The target is the tRNA threonylcarbamoyladenosine biosynthesis protein TsaE from Actinomycetota: MNLFASSPIVTREIAAVVASYLRLGDTVVLAGEMGAGKTQLAQGICTALGVTDPVTSPTFNLVHSYAGNDATVYHADLYRLKNTDEIADLALEEFSQQGGIVLIEWGDVGDDIIGEHLEIRISLGEEDEARDIEIRAVGKRWELRWPRLVSATKSFASTDAEWDDL

The starting design is an antibody Fv: VH: EVQLVQSGAEVKKPGSSVKVSCKASGGSFRNYYYSWVRQAPGQGLEWMGGIIPAYDTINYAQKFQGRVTITADESTSTAYMELSSLRSEDTAVYYCAREYIIDADADSWGQGTLVTVSS VL: NFMLTQPHSVSESPGKTVTISCTRSSGSIGDYDVYWYQQRPGSAPTTVIYRNNKRPSGVPDRFSGSIDSSSNSASLTISGLKTEDEADYYCQSSDDDGKTYVFGGGTKLTVL

The two are predicted to dock like this:
Amino acid sequence: MNLFASSPIVTREIAAVVASYLRLGDTVVLAGEMGAGKTQLAQGICTALGVTDPVTSPTFNLVHSYAGNDATVYHADLYRLKNTDEIADLALEEFSQQGGIVLIEWGDVGDDIIGEHLEIRISLGEEDEARDIEIRAVGKRWELRWPRLVSATKSFASTDAEWDDL
Amino acid sequence: EVQLVQSGAEVKKPGSSVKVSCKASGGSFRNYYYSWVRQAPGQGLEWMGGIIPAYDTINYAQKFQGRVTITADESTSTAYMELSSLRSEDTAVYYCAREYIIDADADSWGQGTLVTVSS
Amino acid sequence: NFMLTQPHSVSESPGKTVTISCTRSSGSIGDYDVYWYQQRPGSAPTTVIYRNNKRPSGVPDRFSGSIDSSSNSASLTISGLKTEDEADYYCQSSDDDGKTYVFGGGTKLTVL
């Protein structure tokens, strides 16, 4: 689905709606260029999941964990990793199997790398603070929830003006 | 408890090289970020670079790029820092420190290694 | 690249509270973790705050860390000052791409 955020406030509102449809063991991939707003998405999701700690981009400490209301949230930033073999060493699958919610920031992720997930891709919009957001479901686990998520995000849907190439 | 034990003090001539070792005990050696930090007499802390042995991820401070080499040997659980083309300004205590790469707690510091560069 | 600016020195009486600031010159202080280190004379540094506001085991709860986005700064607060708190204090953070660490210039705390 294609969504529009006119400001960082709207980006975080979209993140909160997505968070309300997350289940224990879900993986969410936050994709986009550096500075596009991936950390803002992560902060919005974490806040909606009940995280009260400051949510920051991991540095050389590649994975952070946070206590949420119902689940531990694992936040990973994979920009430093050179290949998919390095991802397996981070034990992200084990965190998901234990009921954790895993958020992964990555620049350009292929569908085959992470397994079943929800992908949220954020890119710069035409206005200074605006963002274009594309959400895709990868695997059957999200496909069953997809109609509900589309309905819940309908107010953020991109307009026909986008198709008229403004 | 994690301990980092560094090699002993060294006296070097200008233009030579020094290689400082940092042996880790306790925990998995390969899954930590190892930093090298120096402190000149009466001065503050200065980050030089670091390595994650598990991922062969190596970063250098721009000031030391081209003079510093950071390596790790998993078989001996030892990290190394080599500084080449030594000058008198490189006289300092050299520290290693490490933090776990997943959900780090407090980092651990080695005892420091005094390197004196003099004619 | 960026800088972290700390006051050169601060002083306060035993039992009082001191705050040491750490101001980031570019980028947002809230985007990357801030660490605080204590160094007594002749000793290696030790961590008193990691990841902005967390205390290692064995660090008293009178040590606290905070972030202020409006001033683009971090703060180390030490309440109930004791003479053993007299040390140099350094903040640390990373650059925008997370590839390098930067230390602040350090603050000498004197407890009079």
């Amino acid at each position: 689905m294609n969504l529009f955020a006119s400001s960082p406030i709207v980006t975080r509102e979209i993140a909160a709606v997505v968070a309300s449809y997350l289940r224990l063991g879900d993986t969410v991939v936050l994709a986009g260029e550096m500075g596009a707003g991936k950390t803002q998405l992560a902060q919005g999701i974490c806040t909606a999941l009940g995280v009260t700690d400051p949510v920051t981009s991991p540095t050389f400490n590649l994975v952070h964990s946070y206590a949420g209301n119902d689940a531990t949230v694992y936040h990973a930033d994979l920009y430093r990793l050179k290949n998919t073999d390095e991802i397996a060493d981070l034990a992200l699958e084990e965190f998901s199997q234990q009921g954790g919610i895993v958020l992964i920031e990555w620049g350009d992720v292929g569908d085959d790398i992470i397994g079943e997930h929800l992908e949220i891709r954020i890119s710069l919009g035409e206005e200074d603070e605006a963002r274009d957001i594309e959400i895709r479901a990868v695997g059957k686990r999200w496909e069953l929830r997809w109609p509900r998520l589309v309905s819940a995000t309908k107010s953020f849907a991109s307009t026909d003006a986008e198709w008229d190439d403004l | 408890e994690v301990q980092l034990v560094q090699s002993g003090a060294e006296v070097k001539k200008p233009g030579s090289s020094v290689k400082v070792s940092c042996k880790a005990s306790g925990g998995s050696f390969r899954n930590y970020y190892y930093s090298w930090v120096r402190q000149a007499p009466g001065q503050g802390l200065e980050w030089m670079g670091g390595i994650i042995p598990a991922y062969d991820t190596i970063n250098y401070a721009q000031k030391f790029q081209g003079r510093v080499t950071i390596t790790a040997d998993e078989s001996t659980s030892t990290a190394y820092m080599e500084l080449s083309s030594l000058r008198s300004e490189d006289t300092a205590v050299y520290y290693c420190a490490r933090e776990y790469i997943i959900d780090a707690d407090a980092d651990s510091w080695g005892q420091g290694t005094l390197v004196t560069v003099s004619s | 690249n960026f800088m972290l600016t700390q006051p050169h020195s601060v002083s306060e009486s035993p039992g009082k509270t001191v705050t040491i600031s750490c101001t980031r010159s570019s980028g947002s202080i809230g985007d990357y973790d801030v660490y605080w280190y204590q160094q007594r004379p002749g000793s290696a540094p030790t961590t008193v705050i990691y990841r902005n506001n967390k205390r290692p085991s064995g660090v008293p709860d009178r040590f606290s860390g905070s972030i202020d986005s409006s001033s683009n700064s971090a703060s180390l607060t030490i309440s109930g000052l004791k003479t053993e708190d007299e040390a140099d204090y350094y903040c640390q953070s990373s650059d925008d791409d997370g590839k390098t660490y930067v230390f602040g210039g350090g603050t000498k705390l004197t407890v009079l």

The site centers on target residues Asp53 to Tyr66, a loop running into a strand, and on a neighboring patch that includes Leu81, Glu86, Asp89, Leu90 and Phe95. CDR-H3 pairs with the strand backbone, CDR-H2 reaches the patch, and the VL loops lie along the target loop. Numbering is sequential along each chain. Binder residues are labeled VH or VL, and unlabeled residues belong to the target.

All structures here are modeled, so every effect on binding is a prediction rather than a measurement. Each mutant is built on and compared with the template, the best design up to that point.

## Mutant 1: VL Arg51His + VL Lys99Phe

In the starting design, VL Arg51 of CDR-L2 rests against His64, and VL Lys99 of CDR-L3 grazes Phe60. The double mutant underperforms in silico and is dropped. It cannot be placed reliably on the target, so its contacts are unknown. A shorter side chain may lose the packing on His64, but neither mutation is tested alone.

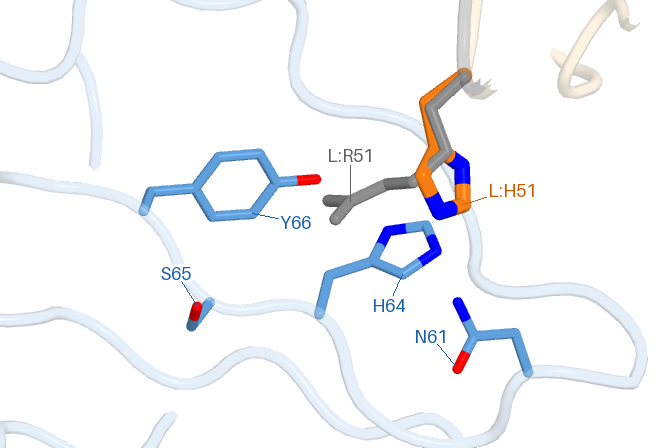
VL Arg51His is overlaid on the template pose, with the old side chain gray, the new one orange, and target Asn61, His64, Ser65 and Tyr66 blue. Only one of the repeated predictions is pictured each time, with dashes for its possible hydrogen bonds; a bond that most other predictions lack is treated as absent in the text.

## Mutant 2: VL Arg51Ile + VL Asp97Gly

The arginine beside His64 now becomes a branched hydrophobic residue, while CDR-L3 loses an aspartate in marginal contact with Arg80. The pair is predicted to diminish binding, and the template stands. No dependable pose emerges. Both replacements of VL Arg51 fit a preference for arginine, although the accompanying mutations could equally be responsible.

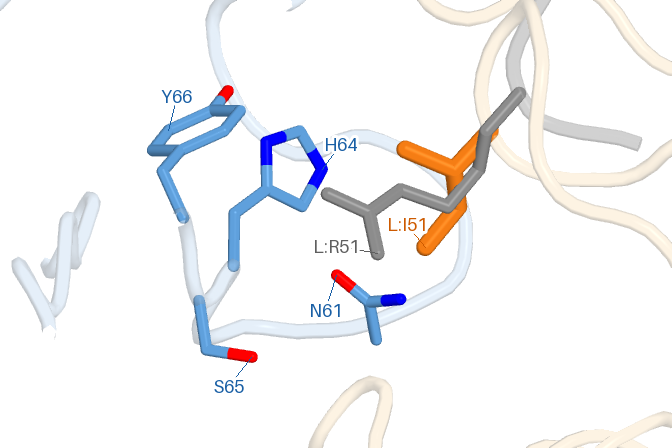
VL Arg51Ile is shown with target Asn61, His64, Ser65 and Tyr66.

## Mutant 3: VH Tyr100Trp

This mutation enlarges a CDR-H3 aromatic residue that only brushes Asn61. The mutant underperforms the template in silico and is not kept. Its binding geometry is uncertain. One possibility is that the bulkier indole disturbs the adjoining loop residues that pair with the target backbone.

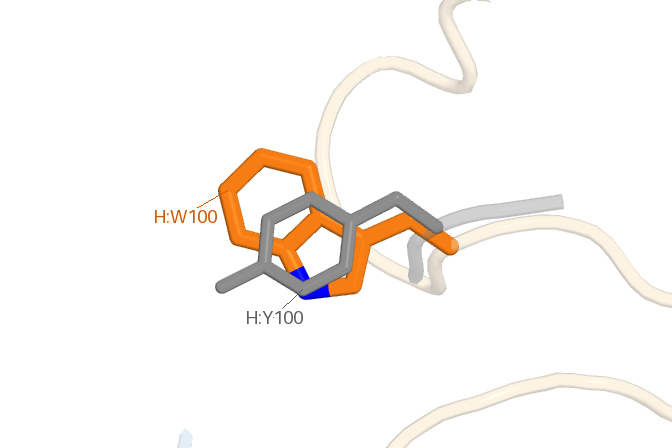
VH Tyr100Trp is shown with no target residue close enough to be drawn.

## Mutant 4: VL Gly30Asn

A polar side chain is added in CDR-L1, where glycine lightly touches Val55 and Thr56. Predicted binding is essentially unchanged, and the glycine stays. Without a trustworthy pose, it is unclear whether the amide finds a partner.

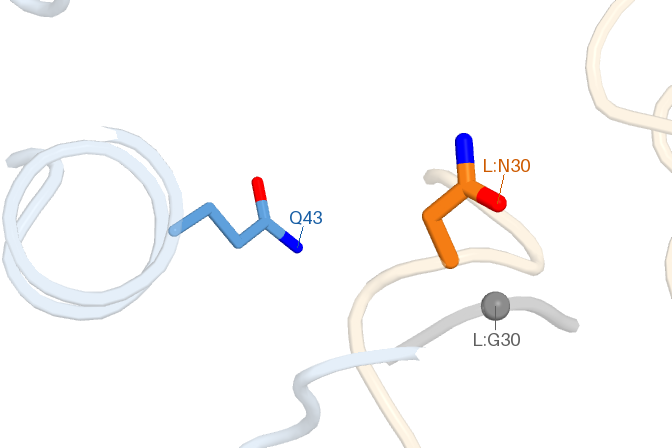
VL Gly30Asn is shown with target Gln43.

## Mutant 5: VH Arg30Gln

Glutamine removes a positive charge from CDR-H1, at a position in glancing contact with Asp89. The mutant performs on a par with the template in silico and is not adopted. Its contacts cannot be assigned, but the result suggests that the arginine contributes little in this template.

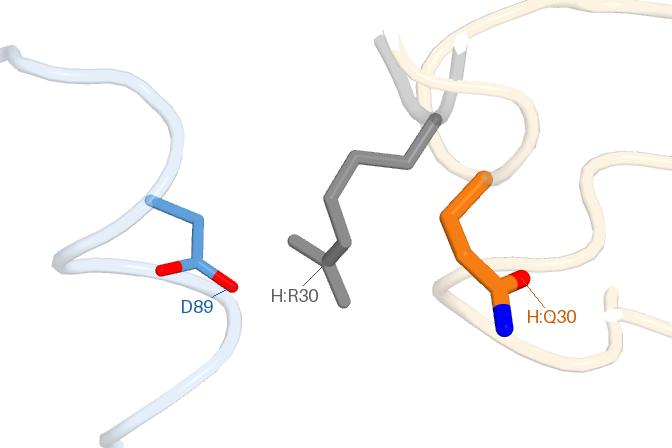
VH Arg30Gln is shown with target Asp89.

## Mutant 6: VL Asp96Pro

VL Asp96 in CDR-L3 makes only slight contact with Met34. Proline here is predicted to diminish binding, so the aspartate remains. The modeled complex is too uncertain to show why. Proline restricts the backbone and lacks an amide hydrogen, which could distort the loop.

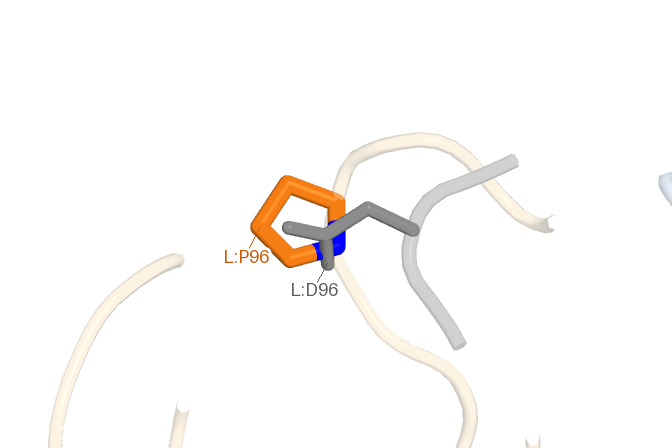
VL Asp96Pro is shown without target residues, none being near enough to draw.

## Mutant 7: VL Tyr32Asn

The CDR-L1 tyrosine lying against Ser57 and Thr59 is exchanged for a small polar residue. In silico, the mutant underperforms and is set aside. No reliable pose is available, but asparagine plausibly offers too little nonpolar surface to cover this part of the target loop.

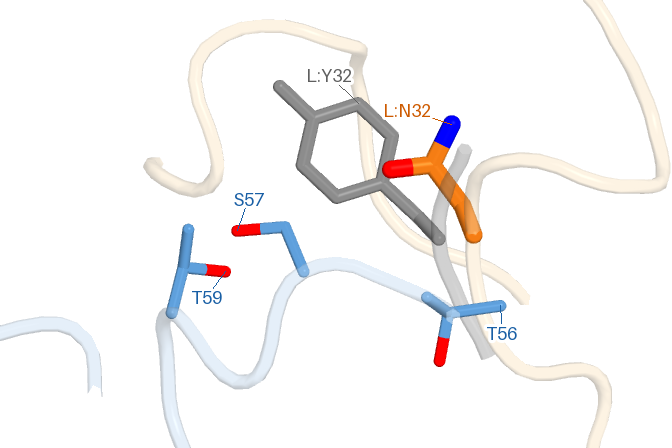
VL Tyr32Asn is shown with target Thr56, Ser57 and Thr59.

## Mutant 8: VL Asn52Val

VL Asn52 in CDR-L2 skims Pro54 and Thr56. The valine mutant outperforms the starting design in silico by a wide margin and becomes the template.

The valine packs against Pro54, as does its neighbor VL Asn53. In CDR-L1, VL Asp31 gains a contact with Thr39 and a hydrogen bond to Gln43. A compact hydrophobic group probably suits the proline ring better than an amide, which is costly to strip of water. The additional contacts suggest that VL as a whole settles closer to the target.

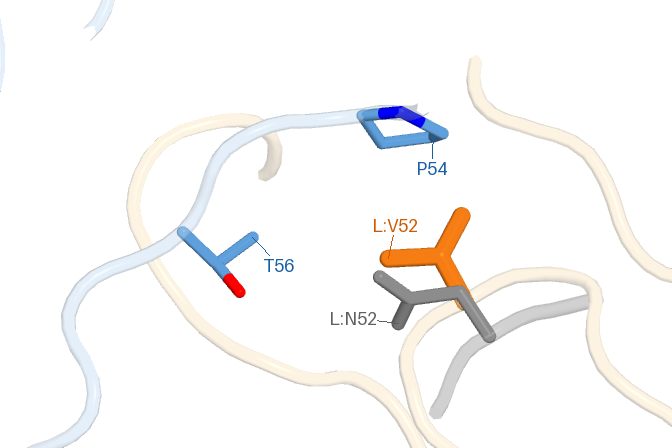
VL Asn52Val is shown with target Pro54 and Thr56.

## Mutant 9: VH Tyr33Phe + VL Lys99Gly

VH Tyr33 in CDR-H1 packs against Phe60, while VL Lys99 lies at the fringe of Phe60 and Arg80. Together the mutations are predicted to boost binding, and both are carried forward.

Each new residue keeps the contacts of the old one, while VH Glu99 and the backbone of VH Tyr100 lose hydrogen bonds to Asn61. The contacts therefore do not explain the gain. Removing a hydroxyl and a charge may give Phe60 more suitably nonpolar surroundings, but the two effects cannot be separated.

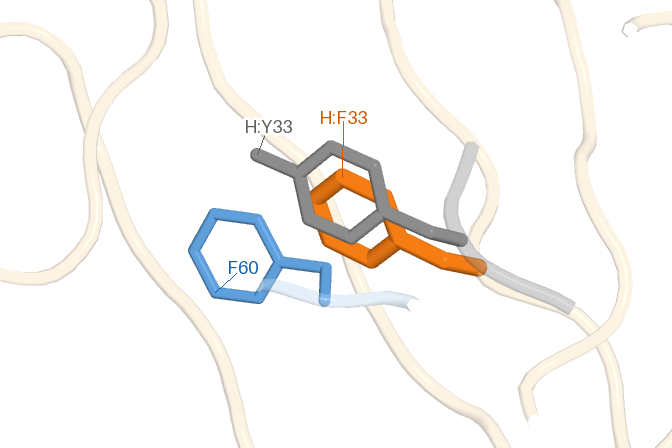
VH Tyr33Phe is shown with target Phe60.

## Mutant 10: VH Ile102Ala + VL Thr100Val

VH Ile102 in CDR-H3 sits against Val63 on the target strand, and VL Thr100 in CDR-L3 just reaches Phe60. This combination is predicted to diminish binding sharply and is discarded.

The alanine makes only faint contact with Asn61 and Val63, the valine remains peripheral to Phe60, and VH Tyr55 loses its packing against Asp89. Lost hydrophobic bulk over the strand is a likely cause, although a cost from VL Thr100Val cannot be excluded.

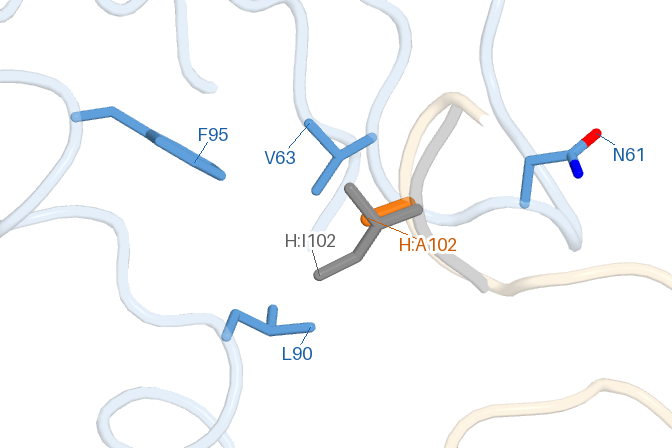
VH Ile102Ala is shown with target Asn61, Val63, Leu90 and Phe95.

## Mutant 11: VL Tyr32Ile

The tyrosine covering Ser57 and Thr59 is replaced again, this time by an aliphatic residue. The mutant roughly matches the template in silico, and tyrosine is retained.

Isoleucine only grazes Thr56, Ser57 and Thr59, while VL Arg51 gains a hydrogen bond to the Ser65 backbone that may offset the looser packing. The position seems to tolerate a hydrophobic replacement better than a small polar one, though asparagine was tested on an earlier template.

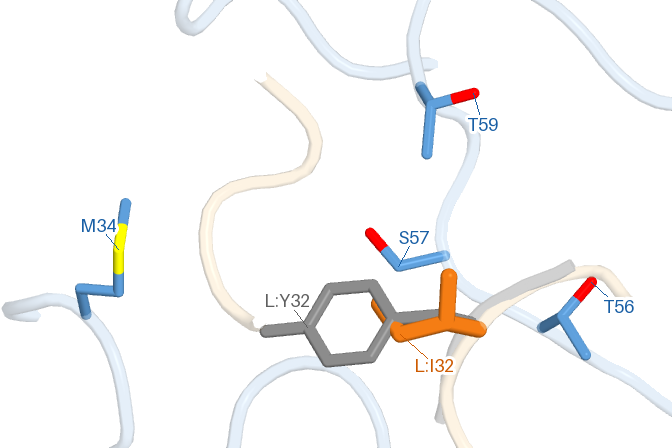
VL Tyr32Ile is shown with target Met34, Thr56, Ser57 and Thr59.

## Mutant 12: VH Asp103Gln

VH Asp103 in CDR-H3 pairs with Val63 backbone to backbone. It also packs against Ser65 and hydrogen-bonds to both that residue's backbone and its side chain. With glutamine in its place, the design underperforms in silico and is not retained.

The Val63 pairing and Ser65 packing survive, but the hydrogen bonds to Ser65 disappear, as does one between the VL Gly30 backbone and Gln43. The short carboxylate appears to meet the Ser65 donors in a way that the longer, neutral amide cannot.

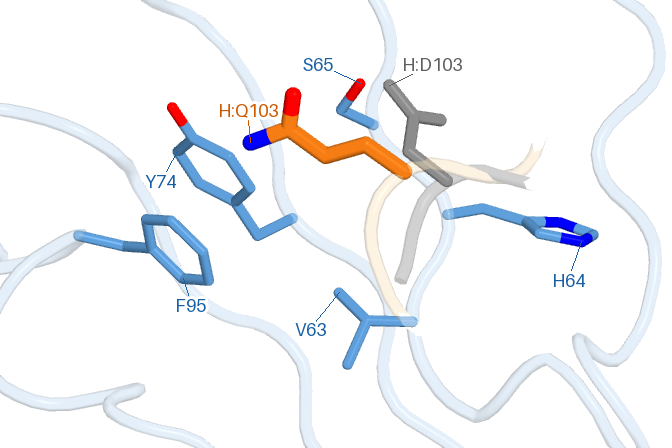
VH Asp103Gln is shown with target Val63, His64, Ser65, Tyr74 and Phe95.

## Mutant 13: VH Asn59Asp

A negative charge is introduced in CDR-H2, where asparagine lies against Phe60. The mutation is about neutral in silico, leaving the template unchanged.

The aspartate trades that packing for a salt bridge with Arg80. Hydrogen bonds form from VH Thr57 to the Arg80 backbone and from VH Glu99 to Asn61, and VL Asp96 packs against Met34, while VH Tyr55 loses its packing with Asp89. The lost packing and the cost of desolvating a charge may cancel these gains.

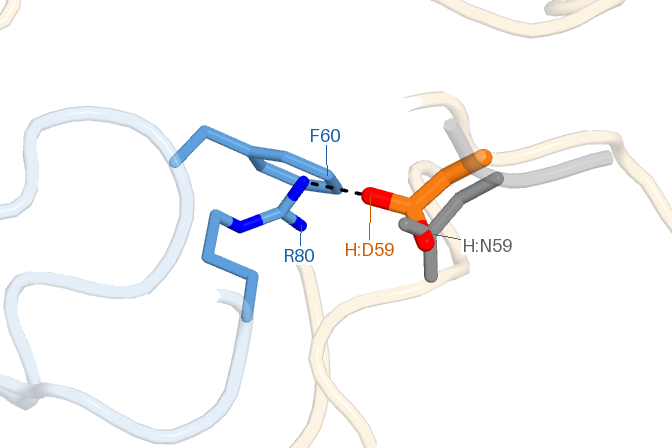
VH Asn59Asp is shown with target Phe60 and Arg80.

## Mutant 14: VH Asp103Ala + VL Thr100Val

The aspartate that engages Val63 and Ser65 is truncated, and the threonine at the edge of Phe60 again becomes valine. The mutant underperforms severely in silico, and neither mutation is kept.

The alanine preserves the backbone pairing with Val63 and packs against Asn61, but gives up the Ser65 interactions. The valine still only brushes Phe60. Elsewhere, the VH Tyr100 backbone bonds to Asn61 and VL Ser94 meets Thr59, whereas VH Ala104 loses its packing on Asn61 and VL Gly30 its bond to Gln43. Both replacements of VH Asp103 point to the value of the Ser65 hydrogen bonds. However, VL Thr100Val is present in the large losses both here and in mutant 10, so it may contribute.

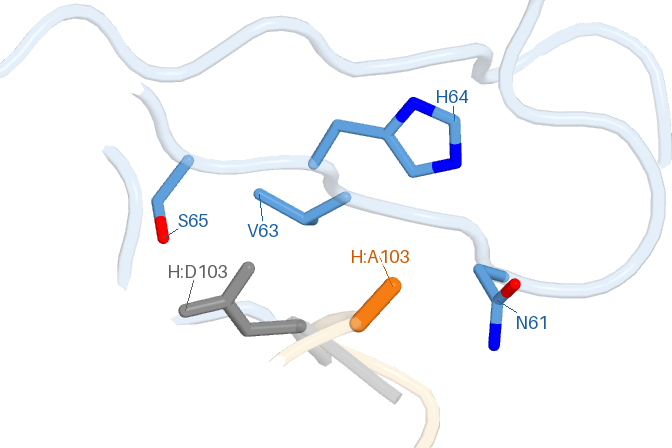
VH Asp103Ala is shown with target Asn61, Val63, His64 and Ser65.

## Mutant 15: VH Tyr55Phe

VH Tyr55 in CDR-H2 lies among Leu62, Glu86, Asp89 and Leu90. Removing its hydroxyl is predicted to boost binding, and the mutant becomes the template.

The ring keeps Leu62, Glu86 and Leu90 as partners and exchanges Asp89 for Leu81 and Ile87. VH Ile101 now packs against Leu90, and VH Arg30 forms salt bridges with Glu86 and Asp89. Phenylalanine probably fits the hydrophobic patch better, leaving its acidic rim available to the arginine.

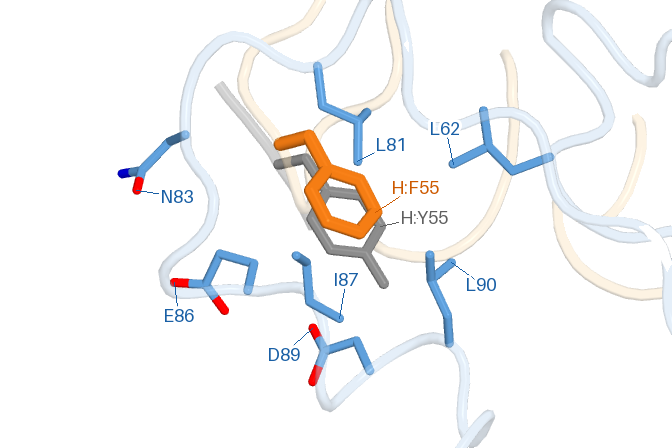
VH Tyr55Phe is shown with target Leu62, Leu81, Asn83, Glu86, Ile87, Asp89 and Leu90.

## Final design

The best design overall is mutant 15: VH: EVQLVQSGAEVKKPGSSVKVSCKASGGSFRNYFYSWVRQAPGQGLEWMGGIIPAFDTINYAQKFQGRVTITADESTSTAYMELSSLRSEDTAVYYCAREYIIDADADSWGQGTLVTVSS VL: NFMLTQPHSVSESPGKTVTISCTRSSGSIGDYDVYWYQQRPGSAPTTVIYRVNKRPSGVPDRFSGSIDSSSNSASLTISGLKTEDEADYYCQSSDDDGGTYVFGGGTKLTVL

It carries VH Tyr33Phe + VH Tyr55Phe + VL Asn52Val + VL Lys99Gly and far outperforms the starting design in silico. Its interface is predicted with moderate confidence.

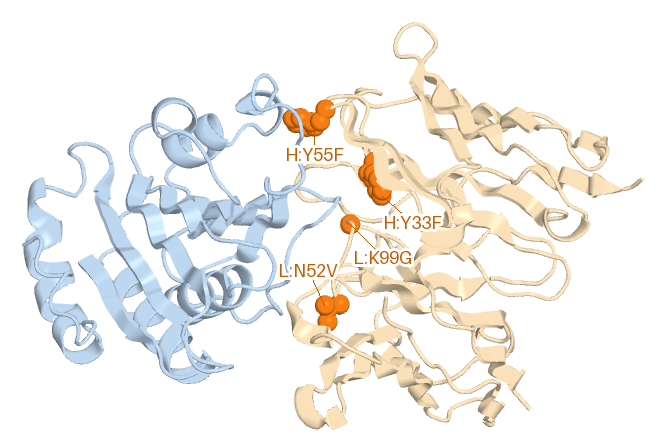
The final complex is shown with the target pale blue, the binder pale orange, and side chains that differ from the start as orange spheres.

## What the target wants from a binder

The predictions favor nonpolar side chains against the target's nonpolar features. The clearest cases are valine at VL 52, against Pro54, and phenylalanine at VH 55, among Leu62, Leu81, Ile87 and Leu90. Phe60 is surrounded by VH Phe33, VH Trp47, VH Asn59 and VL Tyr101, although the advantage of VH Phe33 is seen only together with VL Gly99.

Along the strand, the models favor backbone pairing by VH Ile101 and VH Asp103, with the aspartate also bonding to Ser65, and probably a bulky hydrophobic residue at VH 102. Charged residues complete the modeled interface: VH Arg30 meets Glu86 and Asp89, VL Lys54 meets Asp53, VL Asp31 bonds to Gln43 and Ser57, and VL Asp33 bonds to Thr56 and His64. An added salt bridge to Arg80 brings no clear predicted benefit.

The predictions argue against glutamine at VH 103, tryptophan at VH 100, asparagine at VL 32 and proline at VL 96. Alanine at VH 102 or VH 103, valine at VL 100 and replacement of VL Arg51 are also disfavored, though only on the evidence of double mutants.